# Substitutions in a minibinder against a glutathione S-transferase family protein

An arginine on a helix of the target, a glutathione S-transferase family protein from Actinomycetota, met both aromatic and charged side chains of the starting 63-residue minibinder. Nearby, a target strand paired with the binder's third strand. All structures were computed, and each shift in binding was a prediction that no experiment checked.

Target sequence: MITLYGIPGSATTAPHMVLEEIGAEYAFVLVERNADDVPTAPPGFLAISPFGKVPALDDDGLVLTESAAICLHLAATHPDAGLLAPPEDRHARATTVRHLMTLTNTVQAAYLRYFYGARYTTDPAGVDAVVAAAVAELNGLADHFAGVIGDGPFLLGERLCVADIYLAMLSSWSSDMEPADRWWARPALARHYDAVLARPGCRRAVEAEGGSLSSGA

Starting binder: GFFDLIRVTYEPFEDDPNYYVVTVEFRRKDGNSTFKEIFYVPVDDVDVTDRDALLEYLRRRRR

Computed backbone of the complex, before any changes:
Amino acid sequence: MITLYGIPGSATTAPHMVLEEIGAEYAFVLVERNADDVPTAPPGFLAISPFGKVPALDDDGLVLTESAAICLHLAATHPDAGLLAPPEDRHARATTVRHLMTLTNTVQAAYLRYFYGARYTTDPAGVDAVVAAAVAELNGLADHFAGVIGDGPFLLGERLCVADIYLAMLSSWSSDMEPADRWWARPALARHYDAVLARPGCRRAVEAEGGSLSSGA
Amino acid sequence: GFFDLIRVTYEPFEDDPNYYVVTVEFRRKDGNSTFKEIFYVPVDDVDVTDRDALLEYLRRRRR
Repeated sequence: MITLYGIPGSATTAPHMVLEEIGAEYAFVLVERNADDVPTAPPGFLAISPFGKVPALDDDGLVLTESAAICLHLAATHPDAGLLAPPEDRHARATTVRHLMTLTNTVQAAYLRYFYGARYTTDPAGVDAVVAAAVAELNGLADHFAGVIGDGPFLLGERLCVADIYLAMLSSWSSDMEPADRWWARPALARHYDAVLARPGCRRAVEAEGGSLSSGA
Repeated sequence: GFFDLIRVTYEPFEDDPNYYVVTVEFRRKDGNSTFKEIFYVPVDDVDVTDRDALLEYLRRRRR
């Protein structure tokens, strides 16, 4: 029995899309927080996720946190879904893992500074500078991934991989930025998002969370 | 949408009787497969025996 603990529209979206793509039987447990960002439901959530972060996965007693780790675990344990190349296809597998690490370690980290700039300085007067630097970094990262995709549709070309699902999630987080900073202002990234959401499983997960079913391009 | 509601069930949470475990089961419209959403509902927040009140409560929690 697979249980995903999460919040719609958070870093939960990528594991949720992966679960639908692999055709897993799973339950989605809604995590709730008070105004101070402290988990209030489910009871005992901190035993599952000690830092109170979402998502968390329980896979038959294997408790796993980190959205990218969950995505990689699910892709690796369901090879028939084709989201992670087998070990023999060293180039595709290594490239998928490298993209996934860039997405979680660099892109997602930059988004956290954009969303929560005050967490990344002890000087309240420095918050705007933290946010501005994050926007500049996110723009450079958007240009990088637009270049990798090129004519696409996906990071590896014709084949969807688990890193594409993660990229689709993260590109959607730019929707409240200034229009020129939105990732979908770049045609390659808009086309990429629409290609990922053309997958029925990915589309079902995003609809269930109330997310955007298209880039709007 | 992609989903039809087929079942809502509730049971007291064994580990903390101040909560109900509420399970909402959906059928996917493009097939016969199902999935579940699970809510931990404090016993004082809503009357879980009133199906309409419970569903409205859960819709608010999801927003």

That arginine was target R204. Each round introduced substitutions into the parent, the best design up to that point.

## Round 1: F13→L, R28→Q, D30→E

Binder F13 rested on target P43. Binder R28 formed a salt bridge with target E20 and lay against R204 despite their like charges, while binder D30 was salt-bridged to R204. Together, the substitutions were expected to reduce affinity, and the parent was kept. The variant could not be placed reliably on the target. Glutamine cannot form a salt bridge, a possible cause, but the three effects were not separable.

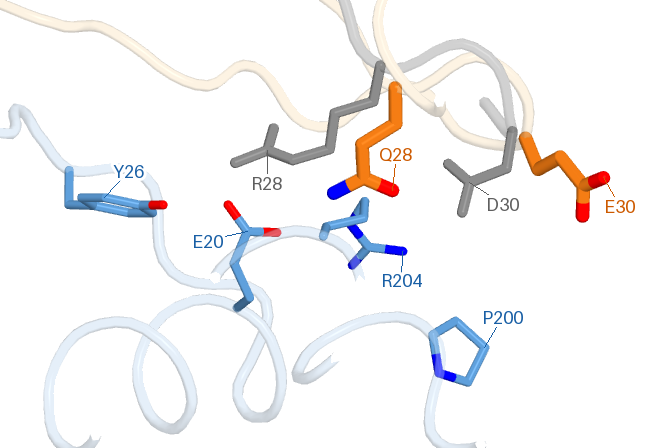
R28→Q and D30→E near target E20, Y26, P200 and R204, with old side chains in gray, new ones in orange and target residues in blue. Dashes in these pictures mark polar contacts in a single prediction; the text counts only contacts that most of the models share.

## Round 2: Y19→R, R28→K

Y19, on the binder's second strand, lay against target P43, and R28, on the same strand, bridged to target E20. The pair gave a predicted loss and was dropped. No dependable complex emerged. Lysine kept the charge but lacked arginine's reach and flat guanidinium group, and position 19 lost a ring suited to proline. Either could have mattered.

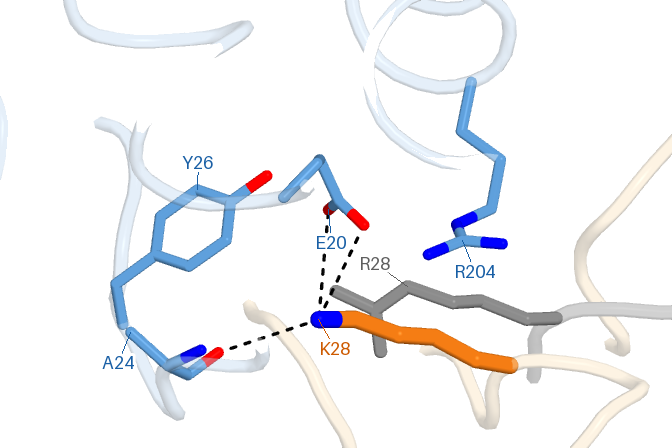
R28→K beside target E20, A24, Y26 and R204.

## Round 3: E37→D, I38→K

On the binder's third strand, E37 only grazed target F28. I38 packed against target A27 and V29, with backbone hydrogen bonds to F28 and L30. The substitutions were expected to hurt greatly and were discarded. The binding geometry became uncertain. A charge against nonpolar side chains, or aspartate's poor fit in strands, may have disturbed the pairing.

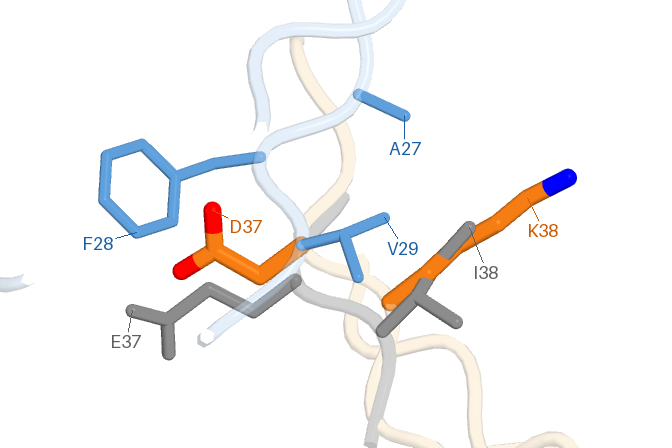
I38→K and E37→D along target A27, F28 and V29.

## Round 4: F3→Y

F3, on the binder's first strand, contacted target R204 and A208. Tyrosine was expected to reduce affinity, so phenylalanine stayed. The variant had no trustworthy placement. As the only difference was a hydroxyl, this spot may have lacked room or a partner for a polar group.

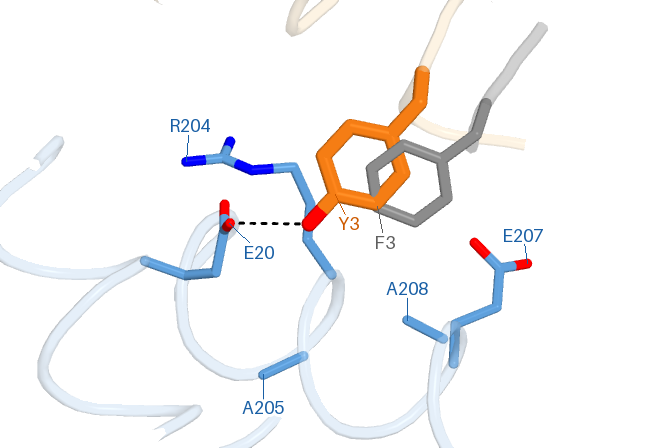
F3→Y among target E20, R204, A205, E207 and A208.

## Round 5: F3→K, K36→F, Y40→Q

Binder F3 sat on target R204 and A208, K36 made a backbone hydrogen bond with target F28, and Y40 covered target V29, P42 and P43. A large predicted loss ruled out the combination. Its position on the target was unresolved. Two interface rings were gone and a positive charge had been introduced near R204, all plausible costs, though none was isolated.

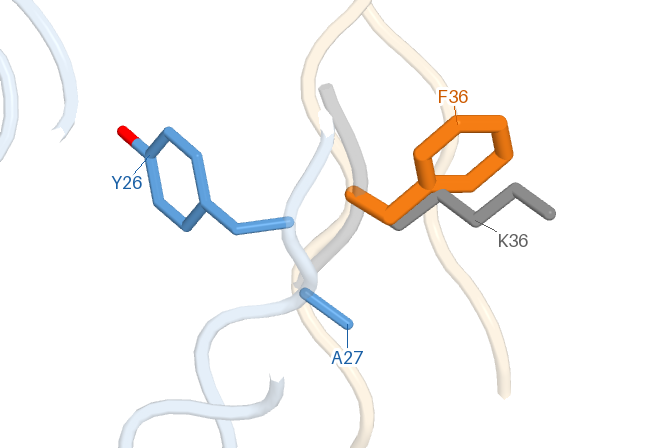
K36→F near target Y26 and A27, with the variant laid onto the earlier design's pose.

## Round 6: F2→L

F2, in the binder's N-terminal loop, packed against target R203 and E207 and hydrogen-bonded to E207 through its backbone. Leucine was expected to enhance affinity greatly, and this variant became the parent. L2 kept those contacts and also reached R204. A smaller, branched side chain probably fitted better than a ring among the aliphatic stems of these charged residues.

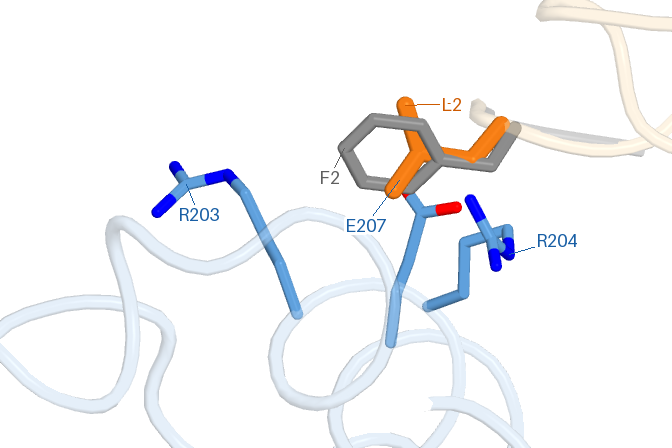
F2→L against target R203, R204 and E207.

## Round 7: E37→M

In the new parent, binder E37 lay against target L30. Methionine left predicted affinity about the same and was not adopted. M37 touched both target F28 and L30. A nonpolar chain seemed suited to these neighbors, yet the wider contact brought no evident benefit.

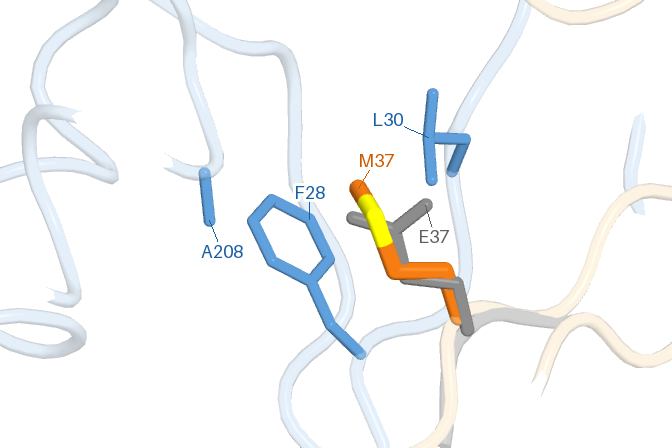
E37→M near target F28, L30 and A208.

## Round 8: F35→I

F35, on the binder's third strand, packed against target Y26 and F28. Isoleucine was expected to hurt and was not retained. I35 held Y26 but lost F28. Elsewhere, binder F3 exchanged target A208 for E20, while binder R28 and K36 gained hydrogen bonds to the backbones of target A24 and Y26, respectively. The larger ring was probably needed to span both target aromatics.

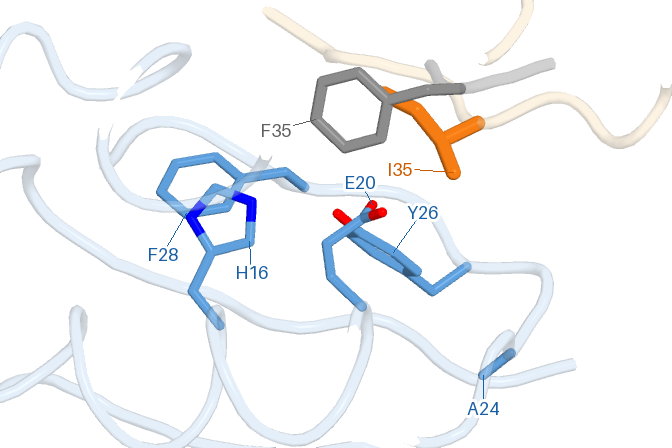
F35→I with target H16, E20, A24, Y26 and F28.

## Round 9: D44→G

D44, in a binder loop, had no persistent contact with the target. Predicted affinity was essentially unchanged, and the parent stood. G44 made no lasting contact either, which suggested that this side chain contributed little to the interface.

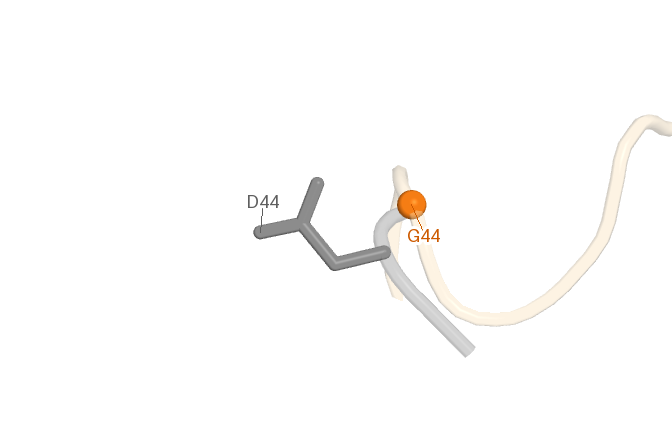
D44→G, with no target residue close enough to be drawn.

## Round 10: D15→E

D15, another binder loop residue, likewise did not engage the target steadily. The substitution was expected neither to help nor to hurt and was set aside. E15 preserved the charge, and its extra methylene found no stable partner.

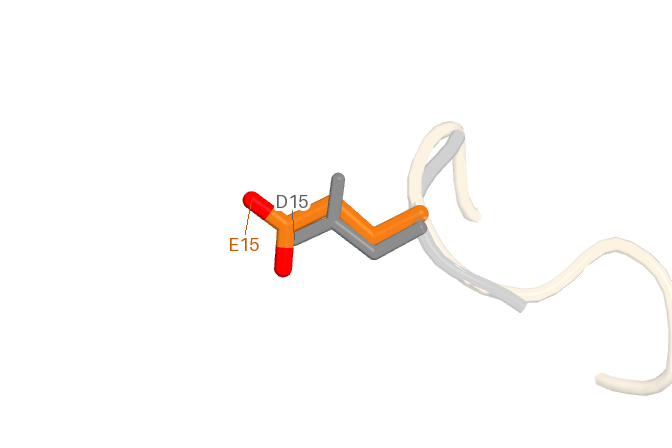
D15→E, with no target residue near enough to appear.

## Round 11: I6→V, E14→K, E37→M

Binder I6, on the first strand, and E14, in a loop, lacked regular target contacts, whereas E37 touched target L30. No appreciable change in affinity was predicted, and the parent remained. V6 and K14 still did not engage the target, and M37 simply took over the L30 contact. Even the charge reversal seemed tolerated away from the interface.

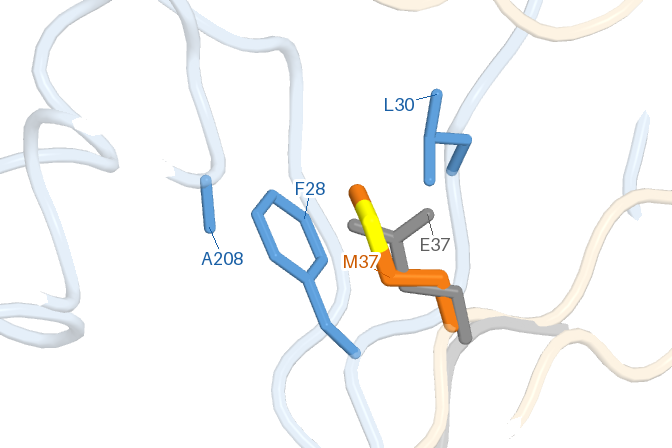
E37→M alongside target F28, L30 and A208.

## Round 12: E37→M, R51→Q, R61→K

Binder E37 contacted target L30. On the binder's helix, R51 had no steady partner, and R61 lay against target E32 in a salt bridge. The set gave a predicted gain, and all three substitutions were carried forward. M37 touched target F28 and L30, K61 preserved the salt bridge, and Q51 stayed out of contact. Binder G1 gained a backbone hydrogen bond to target E207. Since E37→M alone had been neutral, the gain probably involved one or both helix substitutions, but the contacts did not show which.

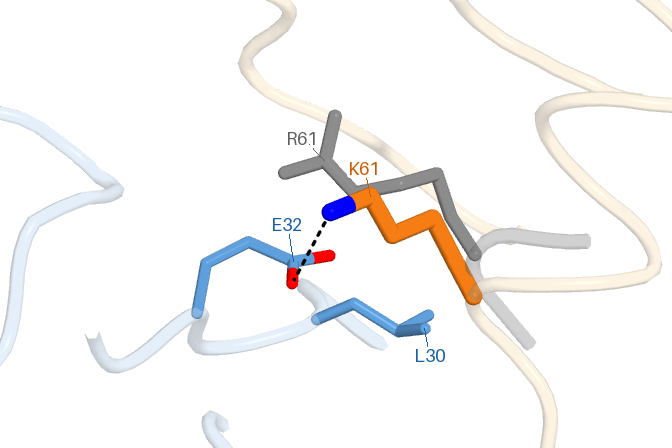
R61→K beside target L30 and E32.

## Round 13: F13→M, R28→F, I38→M

Binder F13 rested on target P43, R28 engaged target E20 and R204, and I38 lay on target A27 and V29 within the strand pairing. These substitutions were expected to reduce affinity and were rejected. M13 and M38 kept their predecessors' contacts. The new phenylalanine touched R204 and A208 but could not bridge to E20. Binder L2 and F3 lost R204, and G1 lost its bond to E207. Binder S33 gained R204, and F35 gained H16 and A208. The missing salt bridge was a likely contributor, though not tested alone here.

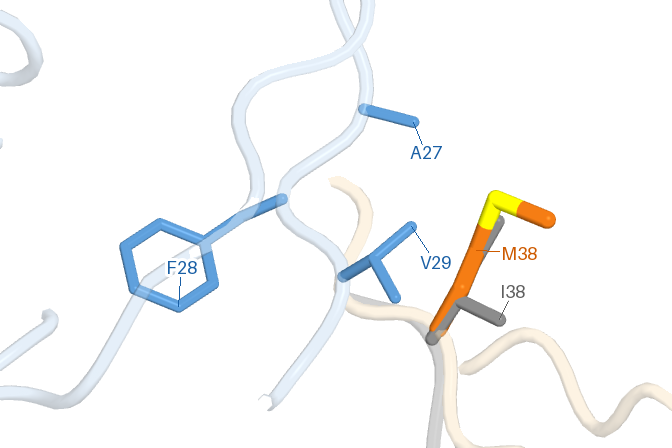
I38→M over target A27, F28 and V29.

## Round 14: F13→E, R28→D

The parent's F13 packed on target P43, and its R28 paired with target E20 beside R204. The predicted loss was large, and neither substitution was kept. E13 and D28 merely brushed P43 and R204, respectively. Binder D30 lost its salt bridge to R204, F3 lost A208 and G1 lost its bond to E207, although F35 reached A208 and Y40 reached A41. Aspartate might have been thought to suit R204, but it was probably too short and may have been repelled by E20. The ring lost at position 13 could also have contributed.

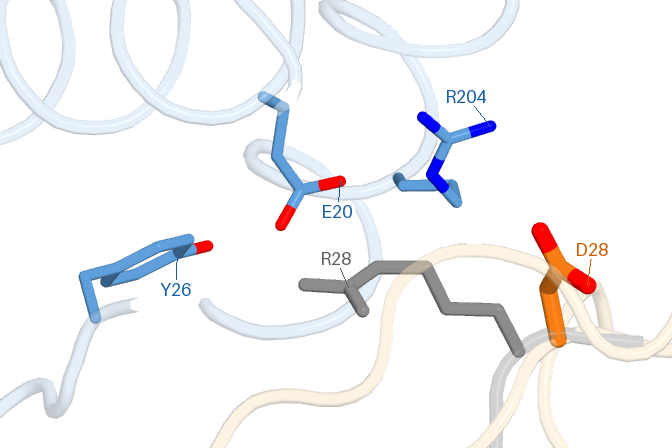
R28→D near target E20, Y26 and R204.

## Round 15: G1→S, R62→L

Near opposite ends of the binder, G1 hydrogen-bonded through its backbone to target E207, and R62 hydrogen-bonded to the backbone of target A208. The pair was expected to help and defined the next parent. S1 only grazed E207, and L62 lightly touched target P8 and L30. Binder K36 gained target A27, while M37 lost L30. Leucine may have suited its nonpolar surroundings, but these faint contacts did not explain the result.

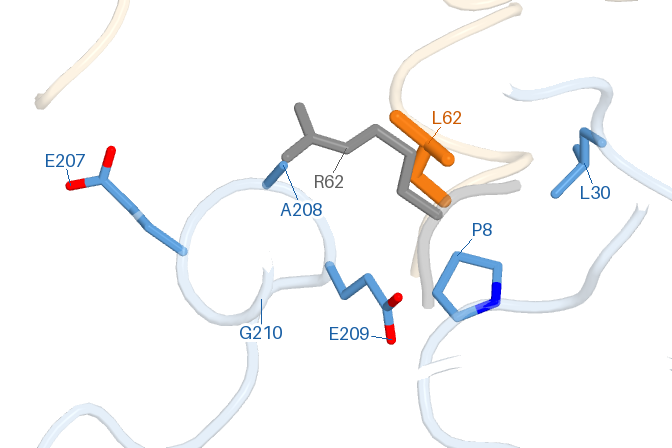
R62→L among target P8, L30, E207, A208, E209 and G210.

## Round 16: R28→N

Binder R28 still formed its salt bridge with target E20 and lay along R204. Asparagine was expected to reduce affinity sharply, and arginine was retained. N28 touched R204 but not E20. Binder Y19 lost a hydrogen bond to the target T40 backbone and K36 lost A27, while F35 gained A208. This lone substitution suggested that a long, positively charged side chain reaching E20 outweighed any repulsion from R204, consistent with the other variants at this position.

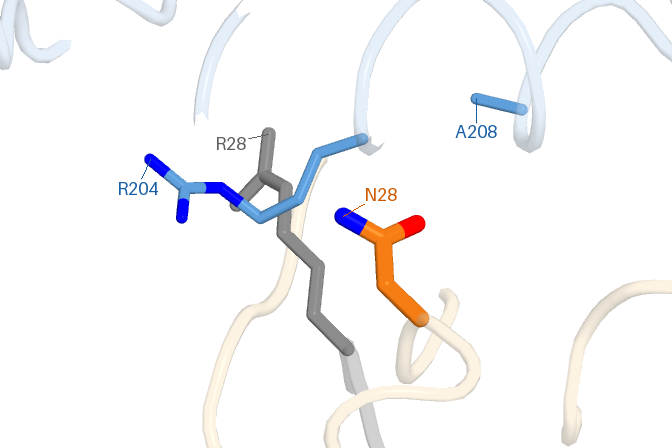
R28→N near target R204 and A208, with the old binder laid onto the new pose.

## Round 17: F39→L

F39, on the binder's third strand, packed against target L30. Leucine produced a predicted gain and was adopted. L39 kept the contact, and binder M37 and L58 now also met L30. Binder F35 gained target A208, and K36 lost A27. The smaller side chain probably let its neighbors close around L30.

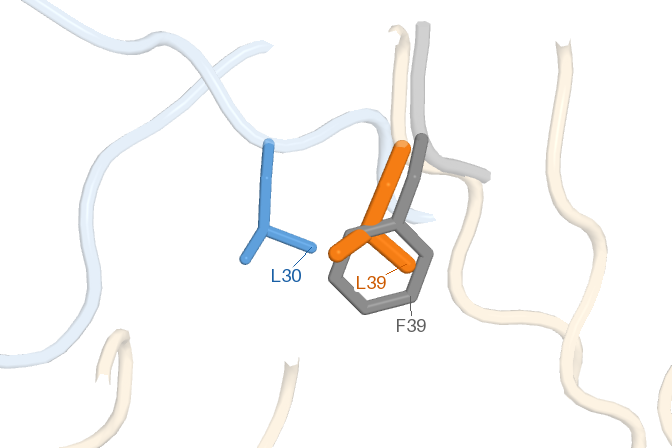
F39→L against target L30.

## The best design

The round 17 variant was best overall, with a confidently modelled interface and a large predicted gain over the start. It carried G1→S, F2→L, E37→M, F39→L, R51→Q, R61→K and R62→L.

Final binder: SLFDLIRVTYEPFEDDPNYYVVTVEFRRKDGNSTFKMILYVPVDDVDVTDQDALLEYLRRKLR

In this complex, binder S1 hydrogen-bonded to target E207, Y57 hydrogen-bonded to E32, and L62 packed against P8 and E209. Binder R63 lay on target G9, G210 and G211, with hydrogen bonds to S172 and the E209 backbone.

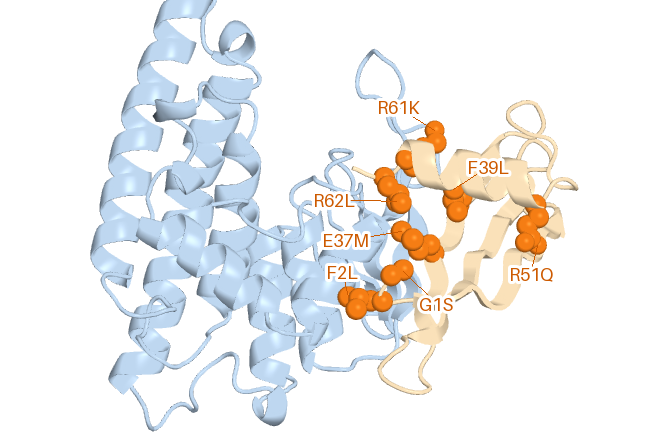
The whole final complex, with the target in pale blue, the binder in pale orange and side chains that differ from the start as orange spheres.

## What the predictions favored

At the target helix bearing R204, the predictions favored leucine at binder position 2 and phenylalanine at 3, with R28 reaching target E20 and D30 pairing with R204. Along the target strand, they favored backbone pairing through binder positions 36 and 38, an aromatic ring at 35 spanning target Y26 and F28, a nonpolar side chain at 38, and leucine at 39 against target L30. The best design also kept rings at 13, 19 and 40 on target P43 and a positive charge at 61 for target E32, though these were never varied alone.

The predictions argued against replacing binder R28, adding a hydroxyl or charge at position 3, or shrinking F35. Charges at 13, 19 or 38 appeared only in combinations expected to hurt. Substitutions in the binder's noncontacting loop positions 15 and 44 offered no predicted benefit.